The chemical problem at this site is how to cover a helical surface that mixes very small side chains with bulky aromatic ones and has a positive charge at its edge. The target is an ATP-cone domain-containing protein from the Microgenomates group, possibly one domain of the full protein, and the binder is an 88-residue minibinder. All structures and outcomes here are computed, with no assay behind them.

Target sequence: MNLQVIKRDGSIEEYSEFKIIRVMIAAGLKPDKAQSLTHLITKLLKSNSPLRVSSLEIRDKVIQELKKIDKDVVNLYSWYEKTKE

Starting binder: NEEEEEKIIKKIIDKIIKLAKKAGIKDKKEALKLLEKAKKKSEGNQEKILRKGIKLLYIILQKTKNKKVKENAKAIFKIVFDLFSGNY

One side of the target site offers Arg22, Val23, Ile25, Ala26 and Ala27, followed by Gly28 in a loop. The other offers Asn75, Leu76, Trp79, Tyr80 and Thr83. The binder meets them with helices 3 and 4 and its tail. Every mutation is in the binder, and each mutant is built on and compared with the running best, initially the starting design.

## Mutant 1: positions 51 and 84

Arg51 to Ile with Phe84 to Val is predicted to bind far better. In helix 3, Arg51 lies against the target's Ala26 and Gly28, whereas Ile51 meets its Ile25. In helix 4, Val84 gives up the phenylalanine's contact with Ile25 but keeps target Ala26 and the backbone hydrogen bond to Arg22. Compact nonpolar groups may fit this shallow surface better, though the credit cannot be divided. Both mutations are carried forward.

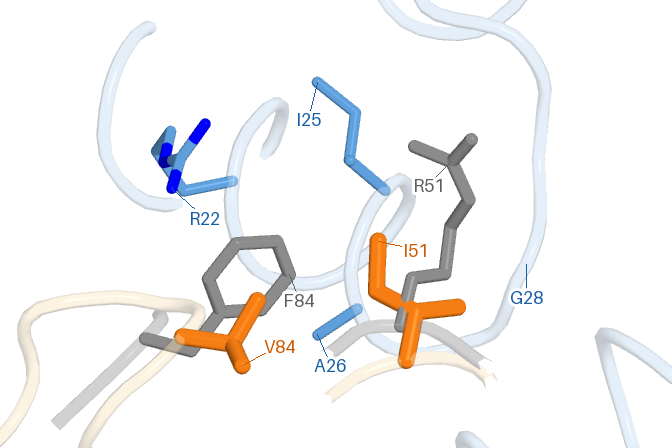
Arg51 to Ile and Phe84 to Val near target Arg22, Ile25, Ala26 and Gly28, with old side chains gray, new ones orange and target residues blue. Here and below, any dashes link polar atoms that lie close in one sampled model; a bond that most other predictions lack is treated as absent in the text.

## Mutant 2: positions 82 and 84

With Asp82 to Lys and Val84 to Ser, predicted affinity falls sharply. Asp82 in helix 4 hydrogen-bonds to the target's Tyr80, and Val84 covers its Ala26. The mutant has no reliable modelled placement, but lysine cannot accept that hydrogen bond and serine offers little nonpolar surface, so either could be responsible.

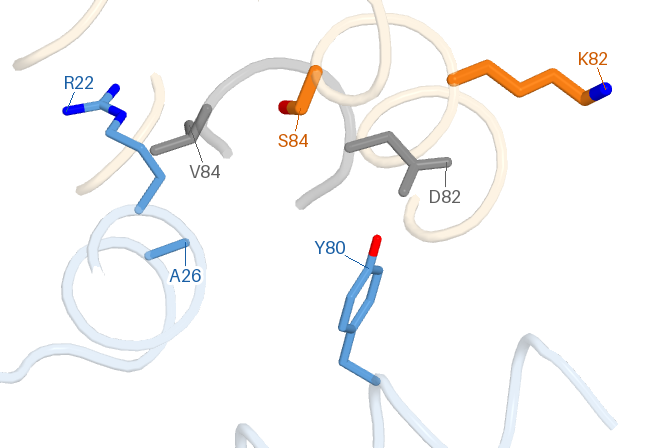
Val84 to Ser and Asp82 to Lys, laid onto the earlier pose, with target Arg22, Ala26 and Tyr80.

## Mutant 3: positions 77 and 85

Phe77 to Tyr plus Ser85 to Lys is predicted to bind much worse. From helix 4, Phe77 touches the target's Trp79 and Tyr80, while Ser85 touches its Arg22 and Val23. How the mutant would dock is uncertain. An extra hydroxyl may be awkward to bury, or a long cation may be unwelcome beside Arg22.

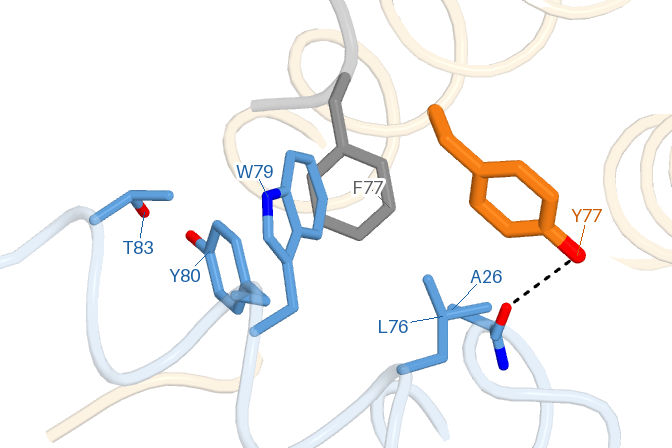
Phe77 to Tyr with target Ala26, Leu76, Trp79, Tyr80 and Thr83.

## Mutant 4: positions 54 and 74

The predicted effect of Ile54 to Leu and Lys74 to Arg is strongly negative. Ile54 in helix 3 rests on the target's Ala26, and Lys74 in helix 4 lies along its Trp79. Both swaps preserve chemical class, which suggests that shape matters, but no dependable complex emerges to show how.

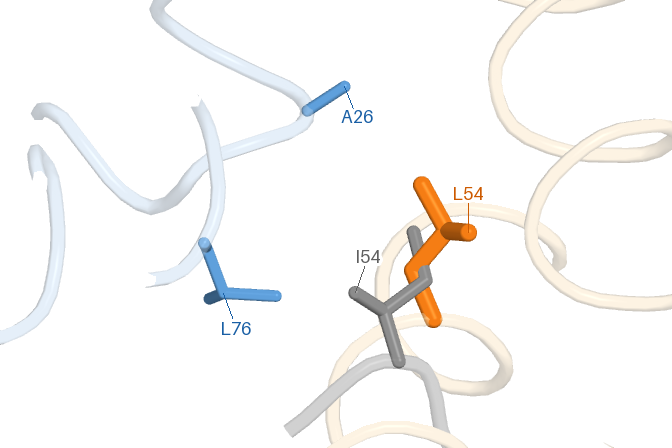
Ile54 to Leu beside target Ala26 and Leu76.

## Mutant 5: position 81

Phe81 to Leu is predicted to weaken binding greatly. This helix 4 ring bridges both sides of the site, touching the target's Val23, Ala26, Ala27 and Tyr80. With leucine the binder finds no convincing position. Hydrophobicity alone seems insufficient, and the ring's reach and flat face probably matter.

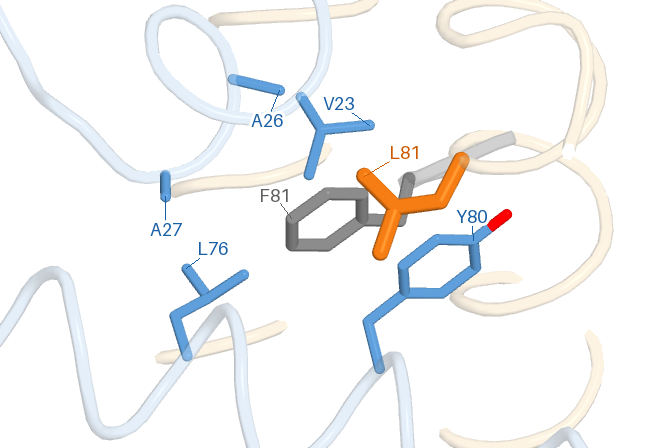
Phe81 to Leu among target Val23, Ala26, Ala27, Leu76 and Tyr80.

## Mutant 6: positions 54 and 82

For Ile54 to Leu with Asp82 to Asn, predicted binding is severely reduced. The new arrangement is too uncertain to say what becomes of the old contacts with target Ala26 and Tyr80. A neutral amide may be a poorer partner for the tyrosine hydroxyl than a carboxylate, but Leu54 also appears in mutant 4 and could account for both results.

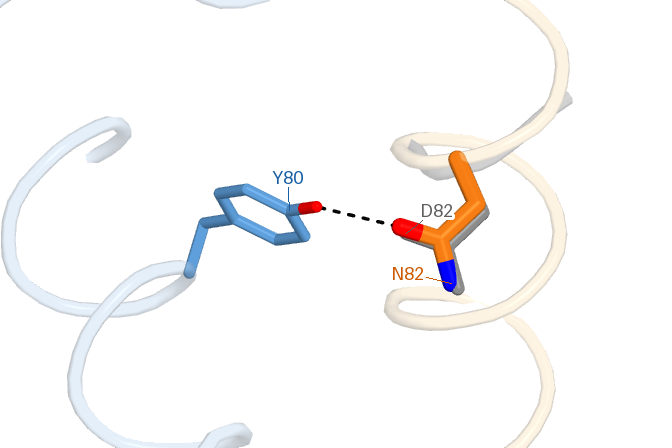
Asp82 to Asn next to target Tyr80.

## Mutant 7: position 85

Ser85 to Ala is predicted to strengthen binding. Alanine touches the same target residues, Arg22 and Val23, so the gain probably comes from removing a hydroxyl beside nonpolar carbon, or from alanine's preference for helices. A small nonpolar site would also fit the result with lysine in mutant 3. Ala85 joins the running best.

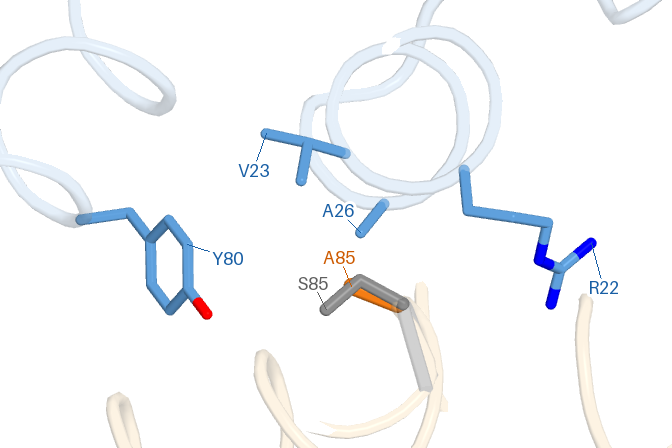
Ser85 to Ala with target Arg22, Val23, Ala26 and Tyr80.

## Mutant 8: position 28

Lys28 to Ala leaves predicted binding essentially unchanged. Neither side chain at this helix 2 position makes lasting contact with the target. Elsewhere the binder's Phe77 picks up target Leu76, to no evident benefit, and the mutation is not kept.

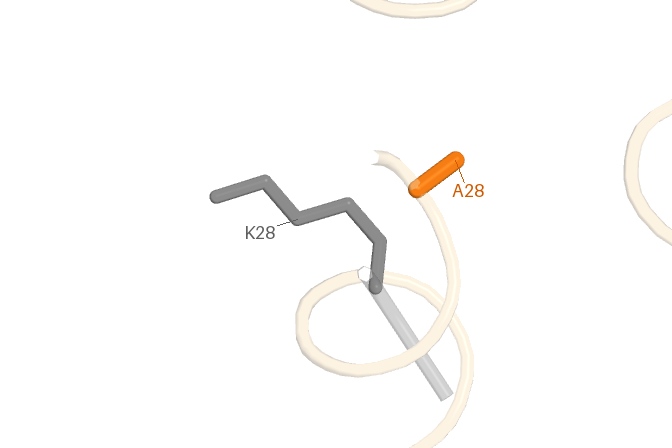
Lys28 to Ala, with no target residue close enough to draw.

## Mutant 9: position 87

Asn87 to Ala is predicted to bind far worse. In the running best this tail residue has no persistent partner, while Ala87 reaches the target's Tyr80. The binder's Tyr88 also gains target Val5 and Glu13, and Phe77 gains Leu76. These added contacts do not explain the loss, though they hint that the tail has moved.

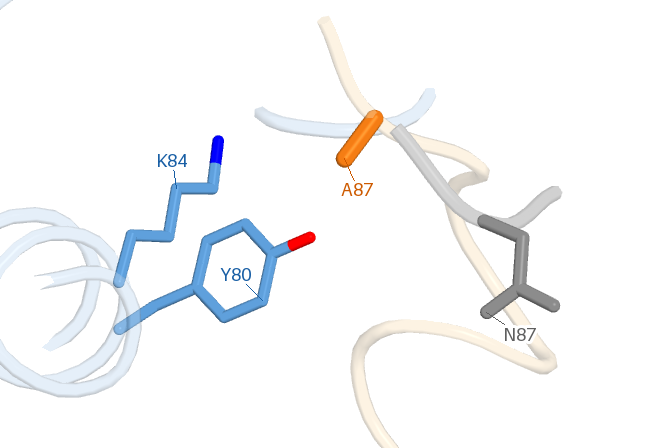
Asn87 to Ala, with the old binder laid onto the new pose, near target Tyr80 and Lys84.

## Mutant 10: positions 77 and 86

With Phe77 to Leu and Gly86 to Asn, predicted affinity rises. Leu77 keeps the target's Trp79 but releases Tyr80, which Asn86 now grazes from the end of helix 4, where glycine had no regular contact. The binder's Ile54 and Phe81 both gain target Leu76, and Lys78 gains Tyr80. A smaller residue at 77 may let its neighbours settle closer, although Asn86 could also contribute. Both are carried forward.

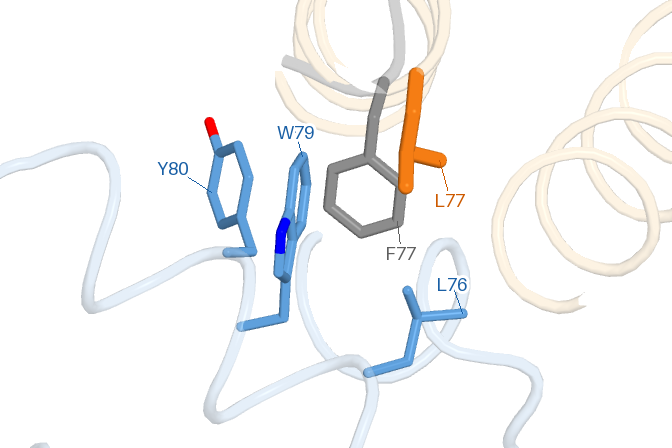
Phe77 to Leu beside target Leu76, Trp79 and Tyr80.

## Mutant 11: positions 47 and 88

Glu47 to Arg together with Tyr88 to Trp has a negative predicted effect. Glu47 in helix 3 forms a salt bridge with the target's Arg22, which Arg47 trades for contact with Ile25. Tyr88 has a backbone hydrogen bond to Arg22, whereas Trp88 only brushes it, and another backbone bond to Arg22 shifts from the binder's Val84 to Ala85. Losing the charge pair is a plausible cause, but it is not isolated.

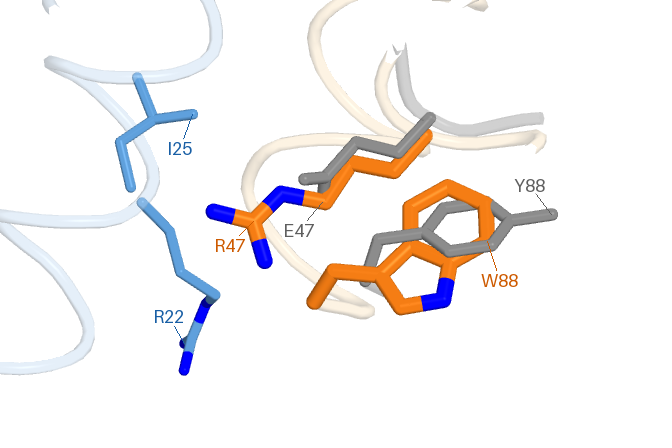
Tyr88 to Trp and Glu47 to Arg with target Arg22 and Ile25.

## Mutant 12: positions 55 and 77

Lys55 to Arg with Leu77 to Phe is predicted to bind worse. In helix 3, Lys55 merely skims the target's Gly28, while Arg55 forms a salt bridge with its Asp72. Phe77 extends from target Trp79 to Leu76 and Tyr80, and the binder's Lys74 gains Trp79. However, the contacts that Ile54, Lys78 and Phe81 acquired in mutant 10 all disappear. This supports the idea that a ring at 77 crowds its neighbours, though Arg55 may share the blame.

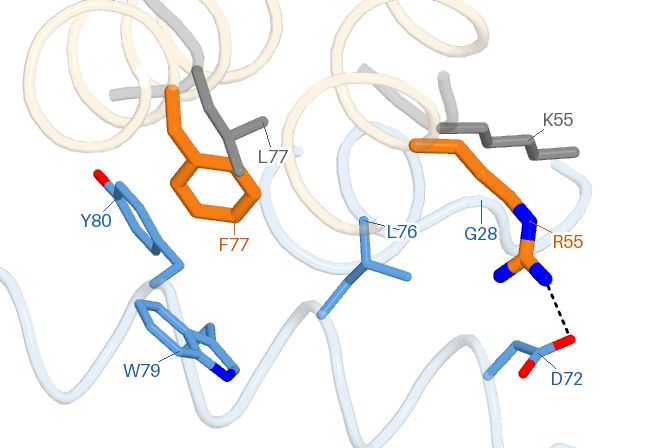
Leu77 to Phe and Lys55 to Arg with target Gly28, Asp72, Leu76, Trp79 and Tyr80.

## Mutant 13: positions 54 and 81

Predicted affinity falls steeply with Ile54 to Val and Phe81 to Val. Val54 keeps the target's Leu76 but loses Ala26. Val81 retains only Tyr80, abandoning target Val23, Ala26, Ala27 and Leu76. Shortening both side chains probably hollows out the centre of the interface, and mutant 5 suggests that losing the ring could be enough.

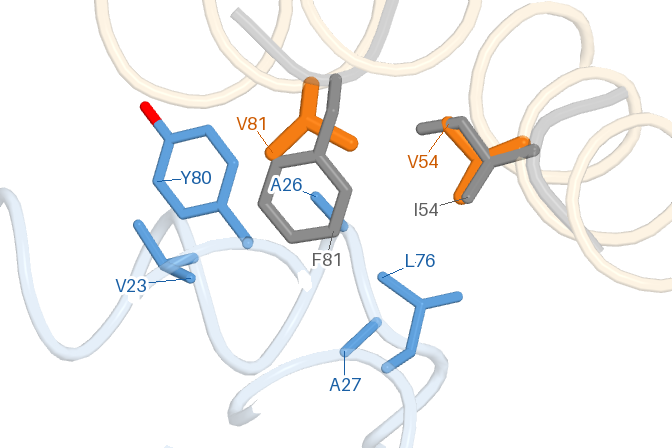
Phe81 to Val and Ile54 to Val with target Val23, Ala26, Ala27, Leu76 and Tyr80.

## Mutant 14: positions 28 and 30

Predicted binding is improved by Lys28 to Ala with Glu30 to Asp. Both lie in helix 2, with no sustained target contact before or after, so the contacts offer no explanation. Ala28 alone was neutral in an earlier background, which tentatively points to Asp30 or the combination, perhaps acting through the binder's fold. Both enter the running best.

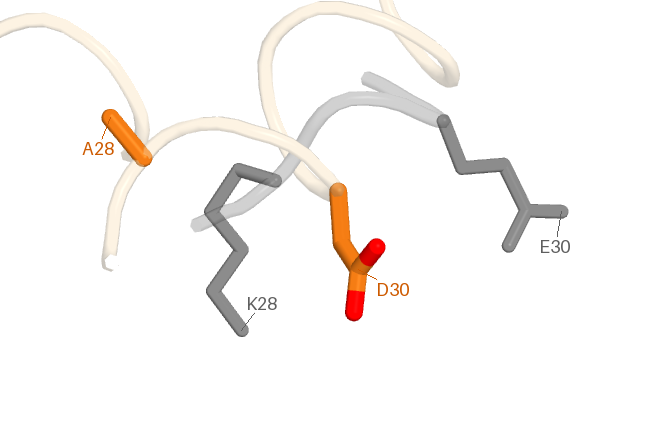
Lys28 to Ala and Glu30 to Asp, with no target residue near enough to draw.

## Mutant 15: position 87

Asn87 to Ala, in this newer background, leaves predicted affinity about level. Asn87 again has no stable partner, Ala87 lightly touches the target's Arg22, and the binder's Tyr88 gains target Phe18 and Arg22. The contrast with mutant 9 suggests that this position depends on its surroundings, possibly including the adjacent Asn86. The running best keeps Asn87.

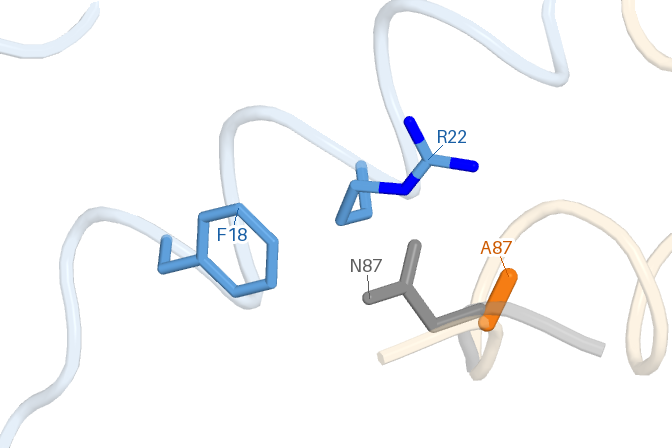
Asn87 to Ala near target Phe18 and Arg22.

## Mutant 16: position 3

The predicted effect of Glu3 to Lys is neutral. This helix 1 position does not engage the target with either charge, which probably explains the indifference. Glu3 stays.

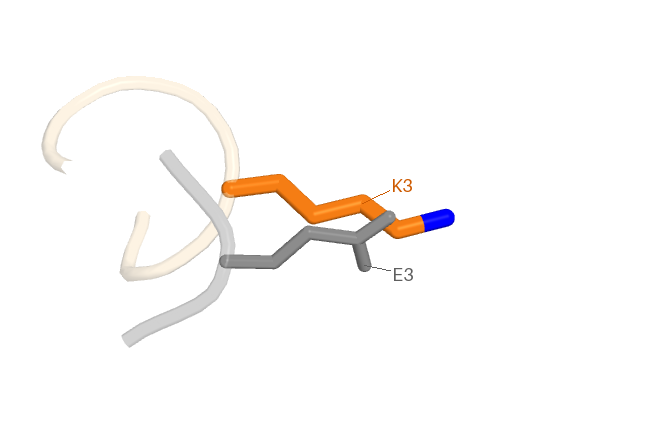
Glu3 to Lys, with no target residue within drawing range.

## Mutant 17: position 81

Phe81 to Lys is predicted to weaken binding drastically. In the running best the ring touches the target's Val23, Ala26, Ala27, Leu76 and Tyr80, and without it the docking becomes unreliable. Lysine has length but lacks a broad face, and its charge would probably be costly to bury here.

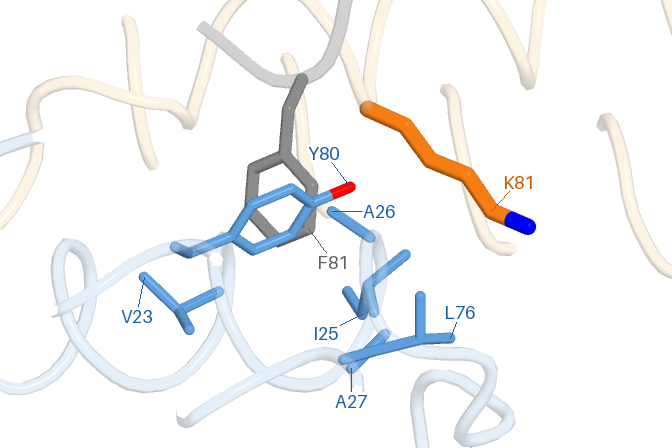
Phe81 to Lys among target Val23, Ile25, Ala26, Ala27, Leu76 and Tyr80.

## Mutant 18: position 81

With Phe81 to Asn, predicted binding is again greatly reduced, and no trustworthy bound arrangement appears. Asparagine is short and polar, a likely mismatch for the largely nonpolar patch the ring covers. Together with leucine, valine and lysine, it suggests that this position needs both size and a flat hydrophobic surface.

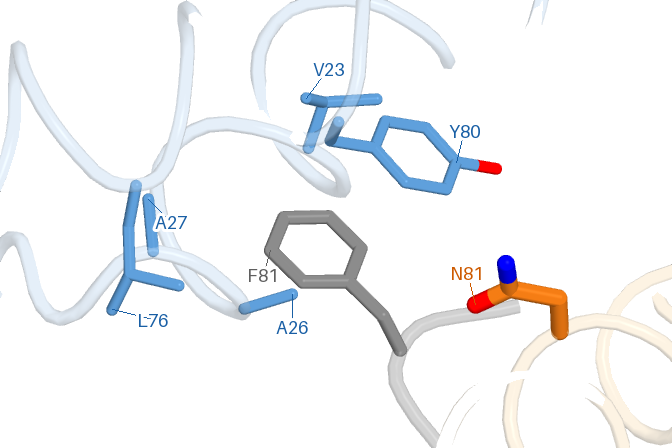
Phe81 to Asn, laid onto the earlier pose, with target Val23, Ala26, Ala27, Leu76 and Tyr80.

## The overall design and what the target asks for

The overall best is mutant 14, which carries Ala28, Asp30, Ile51, Leu77, Val84, Ala85 and Asn86. It is predicted to bind far better than the start, and its interface is modelled with confidence.

Final binder: NEEEEEKIIKKIIDKIIKLAKKAGIKDAKDALKLLEKAKKKSEGNQEKILIKGIKLLYIILQKTKNKKVKENAKAILKIVFDLVANNY

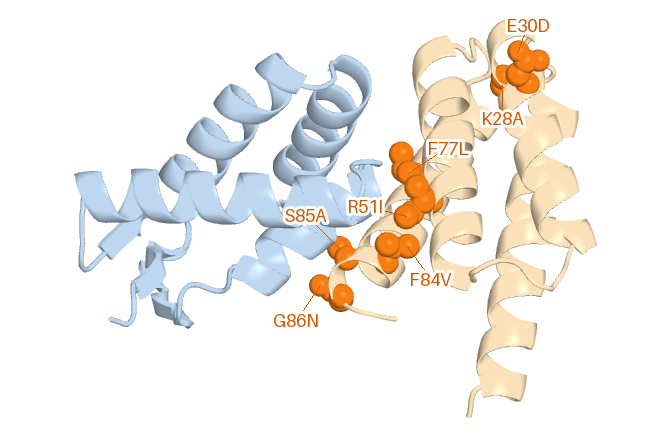
The whole final complex, with the target pale blue, the binder pale orange and side chains that differ from the start as orange spheres.

Above all, the predictions favor phenylalanine at binder position 81, spanning the target's Val23, Ala26, Ala27, Leu76 and Tyr80. Around it they favor compact nonpolar residues: Ile51 against target Ile25, Ile54 against Ala26 and Leu76, Leu77 against Trp79, Val84 against Ala26, and Ala85 against Val23. Of these, only Ala85 is supported by a single mutation. The binder's Tyr58 and Leu61 also cover target Trp79, and Lys78 lies against Tyr80 and Thr83, though none of the three is varied.

At the rim, the favored design keeps two acids, Glu47 paired with the target's Arg22 and Asp82 hydrogen-bonded to its Tyr80, along with the backbone bond from Val84 to Arg22. The predictions argue most clearly against smaller or polar replacements for Phe81. On evidence from paired mutations, they also discourage reshaping Ile54, restoring a ring at 77, removing either acid, or placing lysine at 85.